The target is transcription elongation factor Spt5 from a Hadesarchaea archaeon: MEEGRKKKPFLFALKTTVGQEVPTAALIMTRVRKLKLPVSAVLVPPGLRGYVFVEALGETEAEGRTVAEKAKGGIKHSRELLRTPLPLSEIENFLTPRSPVAGMEVGDIVDIVAGPFKGERARITRVDGEKEEVTVELLEATVPIPLTLSASWIKIAQKKAE

The starting design is a 92-residue minibinder: MRKYVKLFKKHAKNPEKFKKFAKKMDKKFEKSDSPYALLFRLFIKSYINGEIKVKIKVVEDEDEDGTLIYFYMDGKLFVIINLRFLVELLEN

Modelled complex:
Amino acid sequence: MEEGRKKKPFLFALKTTVGQEVPTAALIMTRVRKLKLPVSAVLVPPGLRGYVFVEALGETEAEGRTVAEKAKGGIKHSRELLRTPLPLSEIENFLTPRSPVAGMEVGDIVDIVAGPFKGERARITRVDGEKEEVTVELLEATVPIPLTLSASWIKIAQKKAE
Amino acid sequence: MRKYVKLFKKHAKNPEKFKKFAKKMDKKFEKSDSPYALLFRLFIKSYINGEIKVKIKVVEDEDEDGTLIYFYMDGKLFVIINLRFLVELLEN
Repeated sequence: MEEGRKKKPFLFALKTTVGQEVPTAALIMTRVRKLKLPVSAVLVPPGLRGYVFVEALGETEAEGRTVAEKAKGGIKHSRELLRTPLPLSEIENFLTPRSPVAGMEVGDIVDIVAGPFKGERARITRVDGEKEEVTVELLEATVPIPLTLSASWIKIAQKKAE
Repeated sequence: MRKYVKLFKKHAKNPEKFKKFAKKMDKKFEKSDSPYALLFRLFIKSYINGEIKVKIKVVEDEDEDGTLIYFYMDGKLFVIINLRFLVELLEN
């Protein structure tokens, strides 16, 4: 297949002032729209402060970089554009959605890793995503004792039905 | 273009319809060579599985090619997409 003649997407990391990632991303896309630059998306990685990612289209990496440089120009909190585009494998960690309760389900077995019950195993009976809490019952208690703990005090030991 | 704007604006009013659209996006992006499309699949899968809460803001412009879609994951901005390029990925 002949792939070298079409515009290709290149993803670049742009350094920003820490805490200004969201406003910077919005300003970039406003500028991109005004200048009609071939920028398809700007990403704000939840796991990485002080950076945004800009996807620019070009026939070559150099053309894509020029597009990204134009997109960031004149924006106060935009600092340097990193030299090379990012490979997908390096950025997946920064884009994975994270919540203290993400992936926690009723029936999961957890280890308690903090607090007065540290070292105990328990089964999740309820998940509260807004409070970032889980209710558990200790596996080795002779009477079911419900405990409501911060999700940061537990770690999944065994998924249910998996 | 305008059907996608309505779909994104009304994502919370008809979650089943939007979930079906999300599944179509996931399947379509599987073969994309776009890094954001492939990474967006992670976000889409998390939404389909109920692992994240999604909010979508559409910012329209006088020029329809200037329409931007803001995706928020659990209350935090995750990505701003130019709708024209998103539609090109979906229809090609």

The site centres on a target strand, S40 to V44, which pairs with the binder's third strand through backbone hydrogen bonds. On one side lies a target helix bearing V22, A25, A26, M29 and R33. On the other, the binder's third helix meets target P9, L11, E55 and the helical stretch from L88 to L95.

All structures and outcomes here are computed, and none is measured. Each trial makes swaps in the template, the best design so far, and is compared with it.

Problem: Were the binder to carry L77F+F78L, how would it fare against the template?

Solution: It is predicted to do worse. These neighbours on the binder's third strand trade partners: F77 moves to target P45, P46 and L95, while L78 takes over target V22 and V44. The pose shifts, and binder S34 loses its hydrogen bond to target E55. Keeping the same hydrophobic side chains is apparently not enough when their order changes.

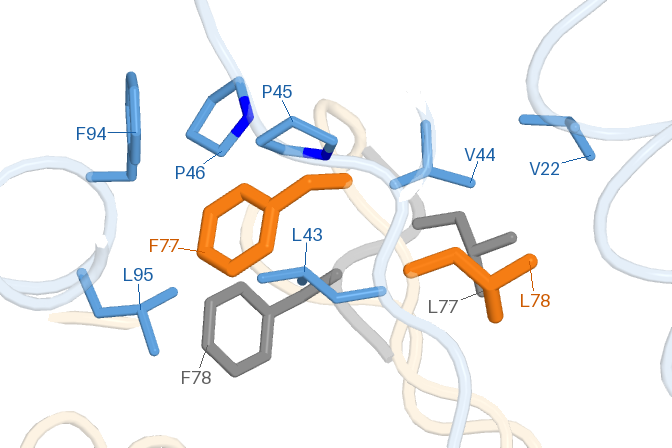
L77F+F78L near target V22, V44, P45, P46 and L95, with old side chains gray, new ones orange and target residues blue. Only one of the repeated predictions is pictured each time, with dashes for its possible hydrogen bonds; the text goes by what most predictions agree on, which may be fewer bonds.

Problem: What's the verdict on L77A+I81V?

Solution: Unfavourable, with weaker predicted binding. Binder A77 gives up leucine's packing on target V22 and V44, and binder F78 leaves target P46 to cover them. V81, on the same strand, settles against target A41. The shortened side chain at 77 is the likelier cost.

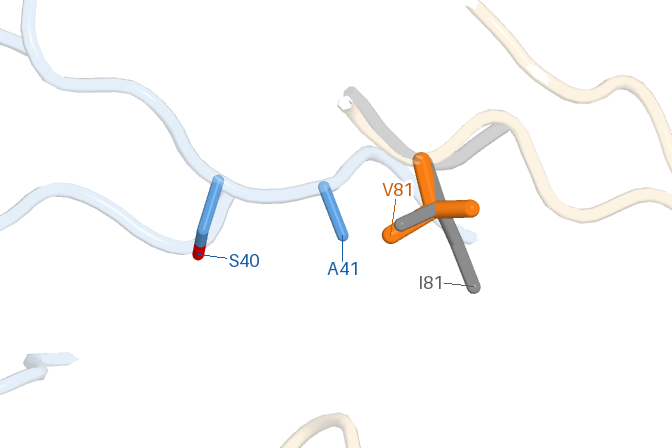
I81V beside target S40 and A41.

Problem: Is the E60K+F85Y variant an upgrade or a downgrade?

Solution: Neither; the prediction is a sideways move. Binder loop position 60 only brushes target R33 with either charge. In the binder's fourth helix, Y85 covers target P38, V39, S40 and L57 just as phenylalanine does.

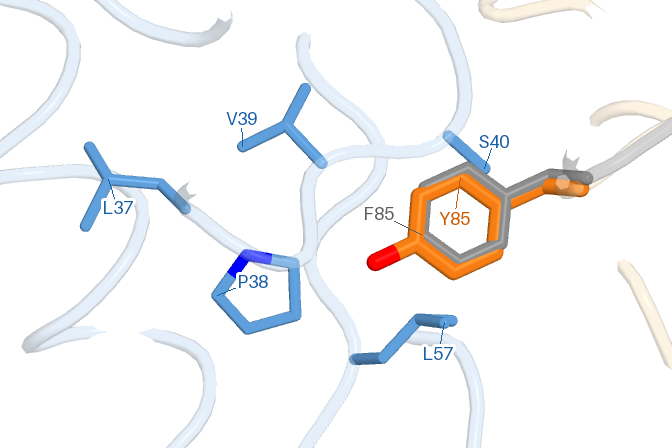
F85Y against target P38, V39, S40 and L57.

Problem: If we introduce L39F+I80H, should we expect the binder to improve?

Solution: No, expect a steep decline, with no reliable model of the complex. In the template, binder L39 nestles against target L88, I91, E92 and L95, and binder I80 against target A25, A26 and M29. A bulky ring at the first site or a polar one at the second could spoil the fit.

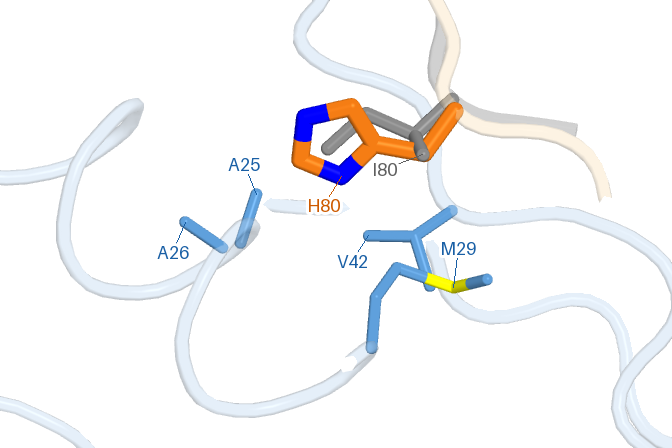
The I80H site, with target A25, A26, M29 and V42.

Problem: How would E60F+L77K change the binder's engagement with the target?

Solution: Predicted engagement weakens sharply, and again the binder's placement is uncertain. Lysine brings a charge to where binder L77 meets the nonpolar target V22 and V44. That is a plausible penalty, though the ring at binder 60 may contribute.

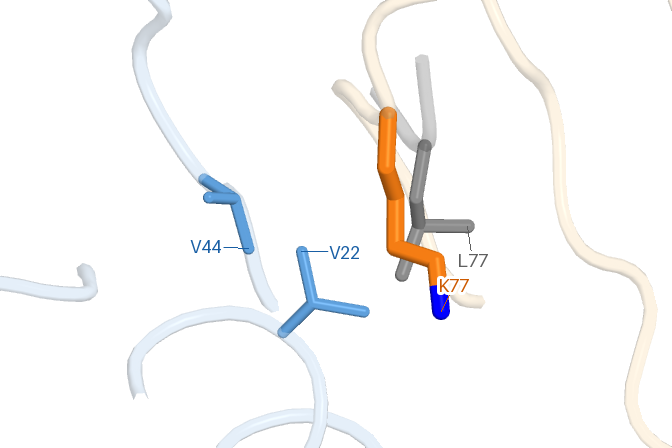
The L77K site, with target V22 and V44.

Problem: Were the binder to carry D33E+L68F, how would it compare?

Solution: Likely worse than the template. F68, on the binder's second strand, keeps target M29 and adds target R33, while binder E33 loses a glancing touch on target P9. Binder S34 and P35 also slip off target P9 and L11, respectively, which may outweigh the ring's extra reach.

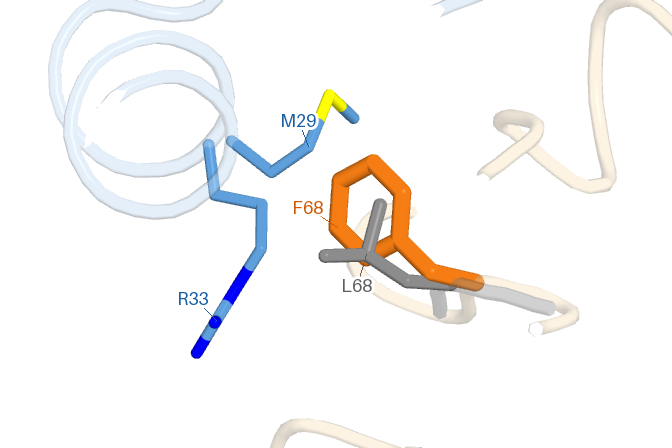
L68F beside target M29 and R33.

Problem: What's the verdict on S46N+D74L?

Solution: Neutral, with predicted binding about unchanged. Binder L74 finds target P97, and binder N46 grazes target L95 to P97; neither position has a steady partner in the template. Binder L38 also replaces S34 at target P9 and E55, so gains and losses may cancel.

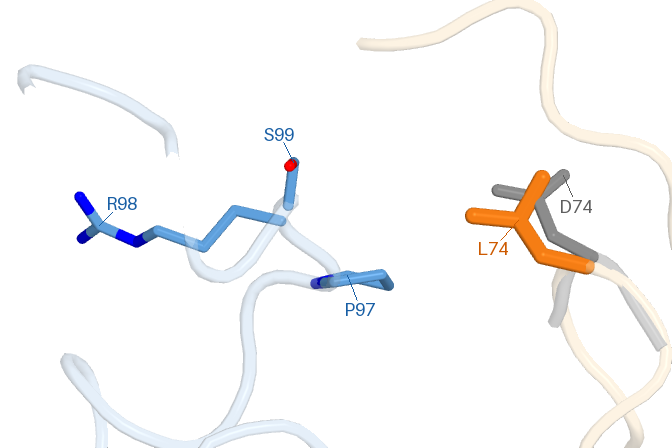
D74L near target P97, R98 and S99.

Problem: Is the E60Y+L77I variant an upgrade or a downgrade?

Solution: A large predicted downgrade. Binder I77 keeps target V22 but loses target V44, and binder Y60 has no lasting partner. Isoleucine branches closer to the backbone than leucine and may fit poorly, but such small contact changes do not explain the size of the drop.

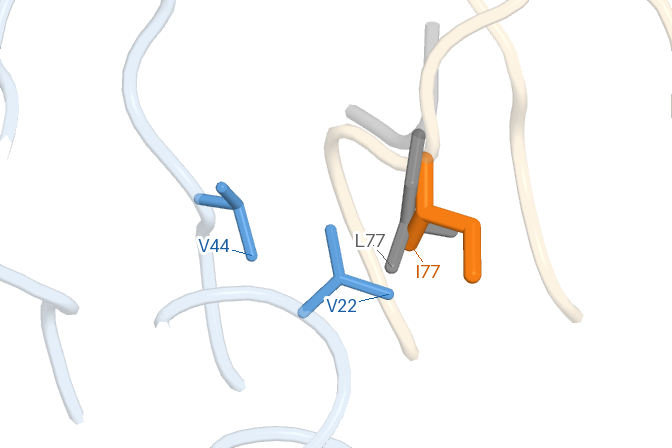
L77I beside target V22 and V44.

Problem: If we introduce L68H+I80F, should we expect improvement?

Solution: No, expect a major decline. Binder H68 leaves target M29 for R33. Binder F80 keeps the backbone bond to target V42 but exchanges target A25 and A26 for packing on V32 and V42. The pose shifts, suggesting that the ring does not fit where isoleucine does.

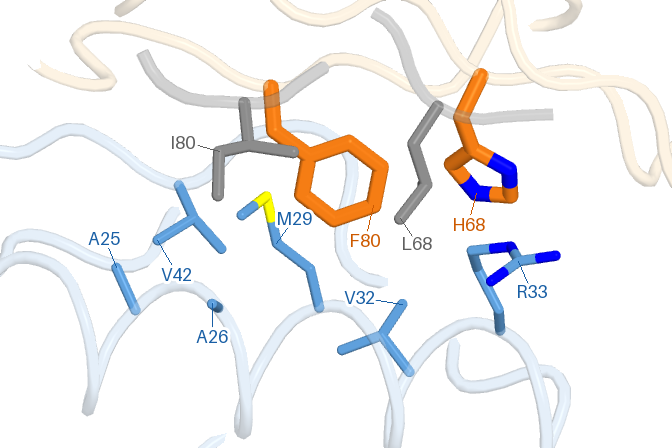
L68H+I80F among target A25, A26, M29, V32, R33 and V42.

Problem: How would S34N+L39K change engagement?

Solution: It is predicted to weaken. Binder K39 abandons the largely hydrophobic patch from target L88 to L95 and forms a salt bridge with target E55. Binder N34 loses serine's hold on target P9 and E55, and binder Y36 loses its backbone bond to that glutamate. The new charge pair seems a poor trade.

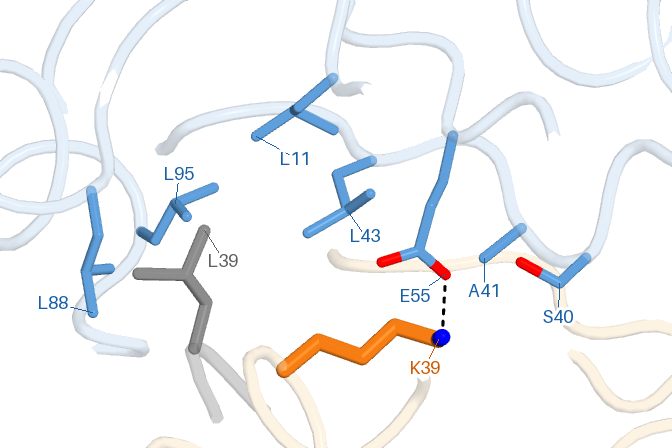
L39K with target L43, E55, L88 and L95.

Problem: Were the binder to carry G66N+M73V, how would it fare?

Solution: Likely on par with the template. Binder N66, in a loop, packs against target R33 and gains a backbone hydrogen bond to it. The shorter binder V73 loses methionine's reach to target P46 and P97. Either these effects offset each other or both are minor.

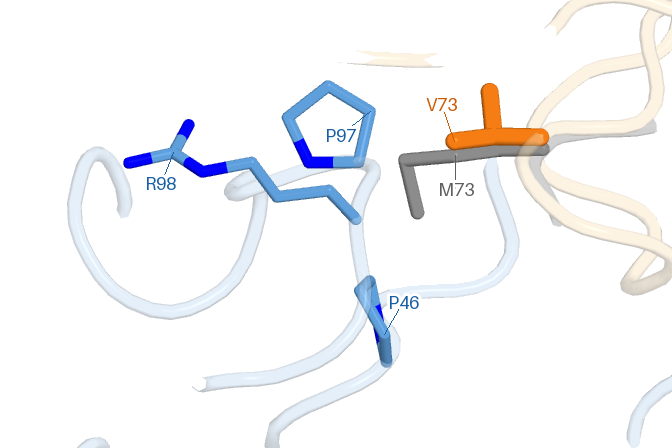
M73V near target P46, P97 and R98.

Problem: What's the verdict on L68W+I80F?

Solution: Strongly unfavourable for predicted binding. Binder W68 spreads across target M29, V32, V39 and S40, while binder F80 keeps isoleucine's partners and adds packing on target V42. Yet the pose shifts, and binder S34 and P35 lose contacts. Large rings crowding target M29 may displace the rest of the binder.

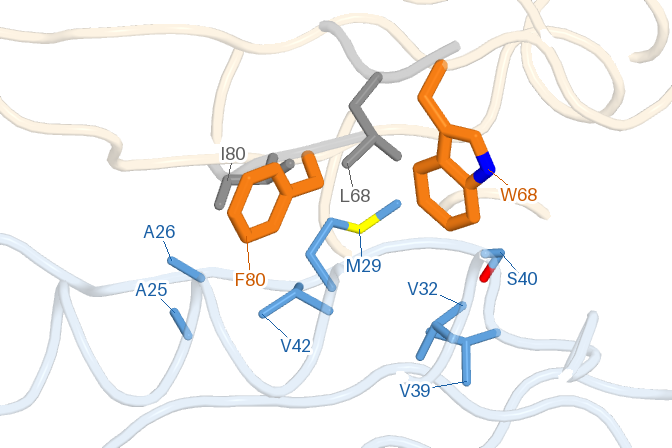
L68W+I80F around target A25, A26, M29, V32, V39 and V42.

Problem: Is the K53R+I80F variant an upgrade or a downgrade?

Solution: A severe downgrade is predicted. Binder F80 rests on target A25, M29 and V42 but misses A26, and the pose shifts again. Binder position 53 stays clear of the target with either side chain. Every variant with F80 so far falls sharply, which points to excess bulk there, although the swap is never tested alone.

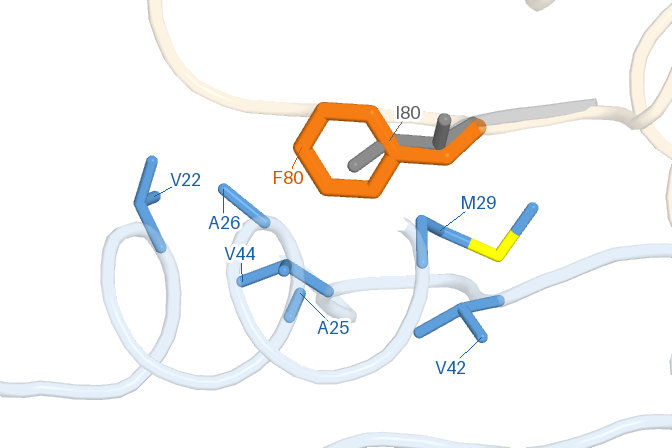
I80F among target A25, A26, M29 and V42.

Problem: If we introduce L42I+N82R, should we expect improvement?

Solution: Yes, improvement is expected, and this variant becomes the template. In the binder's third helix, I42 packs against target E92 and L95, where leucine has no steady contact. Binder R82 keeps the strand's backbone bond to target S40, while its long side chain lies along target M29 and hydrogen-bonds to the backbone of target L37. Either swap could supply the gain.

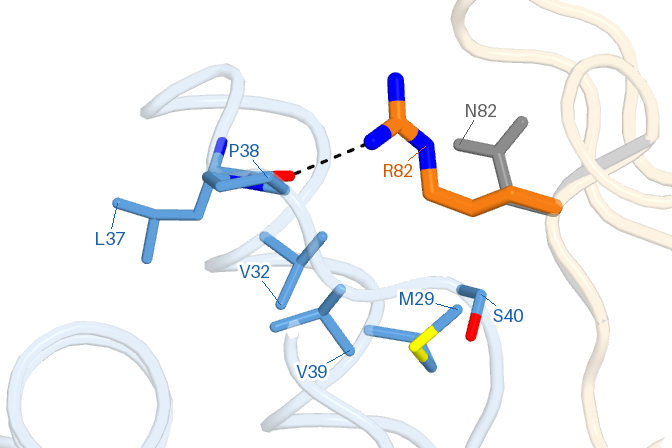
N82R near target M29, L37 and S40.

Problem: How would S34G+L39Q change engagement?

Solution: Modelled engagement weakens. Binder G34 has no side chain to touch target P9 or bond with target E55. Binder Q39 keeps target L43, I91 and L95 and adds L11, but loses L88 and E92. A polar amide probably suits this greasy patch less well than leucine, though the lost serine may matter too.

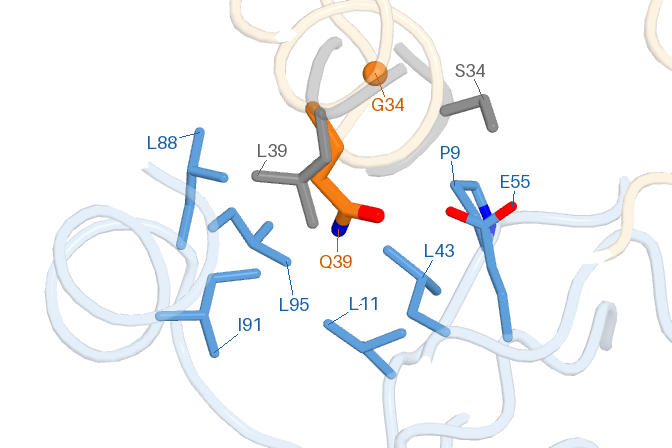
S34G+L39Q with target P9, L11, L43, E55, L88, I91 and L95.

Problem: Were the binder to carry Y36F+F85Y, how would it fare?

Solution: Likely better, so both swaps join L42I+N82R in the template. Binder F36, lacking tyrosine's hydroxyl, trades target S40 for the hydrophobic L43 and keeps its backbone bond to target E55. Binder Y85 leaves target V39 and hydrogen-bonds to E55. F85Y is part of the neutral E60K+F85Y variant, so the benefit may come from F36 or from the combination.

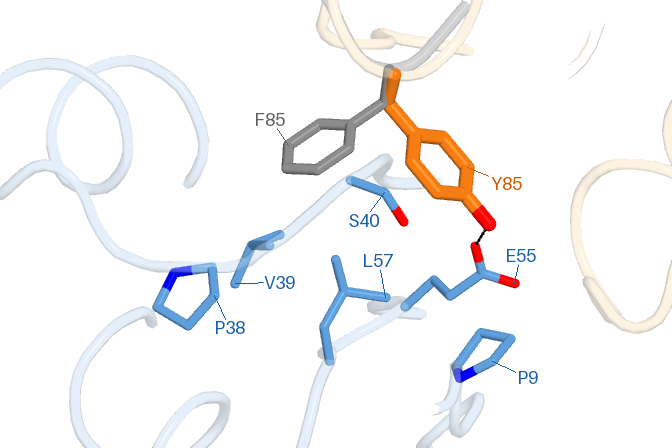
F85Y beside target S40, E55 and L57.

Problem: What's the verdict on V59N+L77F?

Solution: Unfavourable, with binding computed to be weaker. N59, on the binder's first strand, gains hydrogen bonding to target R33. Binder F77 again leaves target V22 for P45, P46 and L95. The repeat suggests that a ring here cannot do leucine's job.

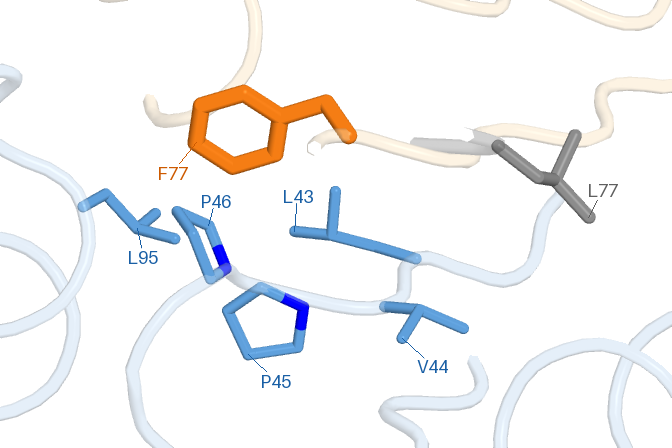
L77F near target P45, P46 and L95, with the old binder laid onto the new pose.

Problem: Is the S46A+I81A variant an upgrade or a downgrade?

Solution: Neither, by prediction, and the template stays. Binder position 46 skims target P97 either way. Binder A81 gives up packing on target A41, and binder Y85 loses its bond to target E55, while binder F43 gains target L95 and R82 regains target M29. Neither lost contact appears essential.

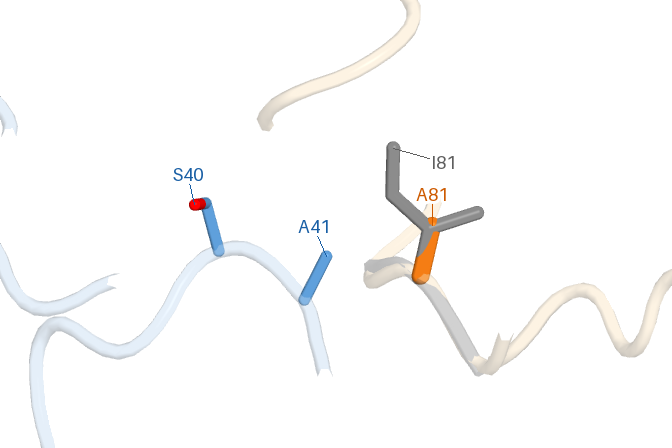
I81A beside target S40 and A41.

The best design overall carries Y36F+L42I+N82R+F85Y. It is predicted to bind better than the start, with a confidently modelled interface: MRKYVKLFKKHAKNPEKFKKFAKKMDKKFEKSDSPFALLFRIFIKSYINGEIKVKIKVVEDEDEDGTLIYFYMDGKLFVIIRLRYLVELLEN

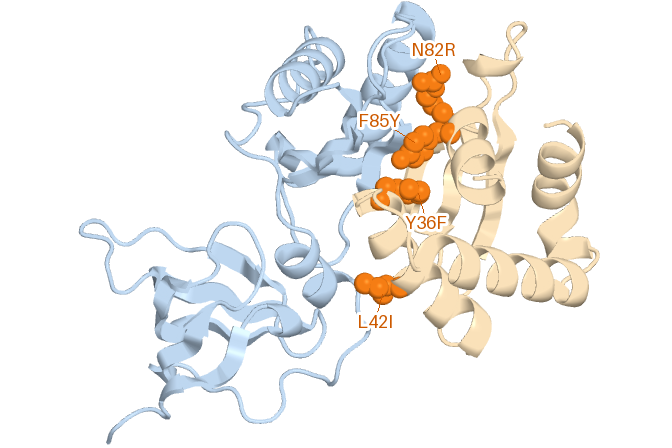
The final complex, with the target pale blue, the binder pale orange and side chains that differ from the start as orange spheres.

The predictions favour a binder whose strand pairs with target S40, V42 and V44 through the backbones of positions 82, 80 and 78. Around that pairing they favour moderately sized aliphatic side chains: binder I80 against target A25, A26 and M29, binder L77 against target V22, and binder L68 against target M29. Binder F78 covers target P46 and L95.

On the other flank, the best models keep binder L39 in the patch formed by target L43, L88, I91 and L95, with binder I42 alongside. Binder S34 and the F36 backbone hydrogen-bond to target E55, while the F36 ring covers target A41 and L43. Binder R82 and Y85 each arrive in an improving pair, and positions 46, 73, 74 and 81 look tolerant.

The predictions disfavour rings at binder 68 and 80, polar or bulky residues at 39, and every replacement tried at 34 and 77, though all were tested alongside other swaps. Extra contacts with target R33 bring no evident gain, and added bulk looks costly wherever it shifts the pose.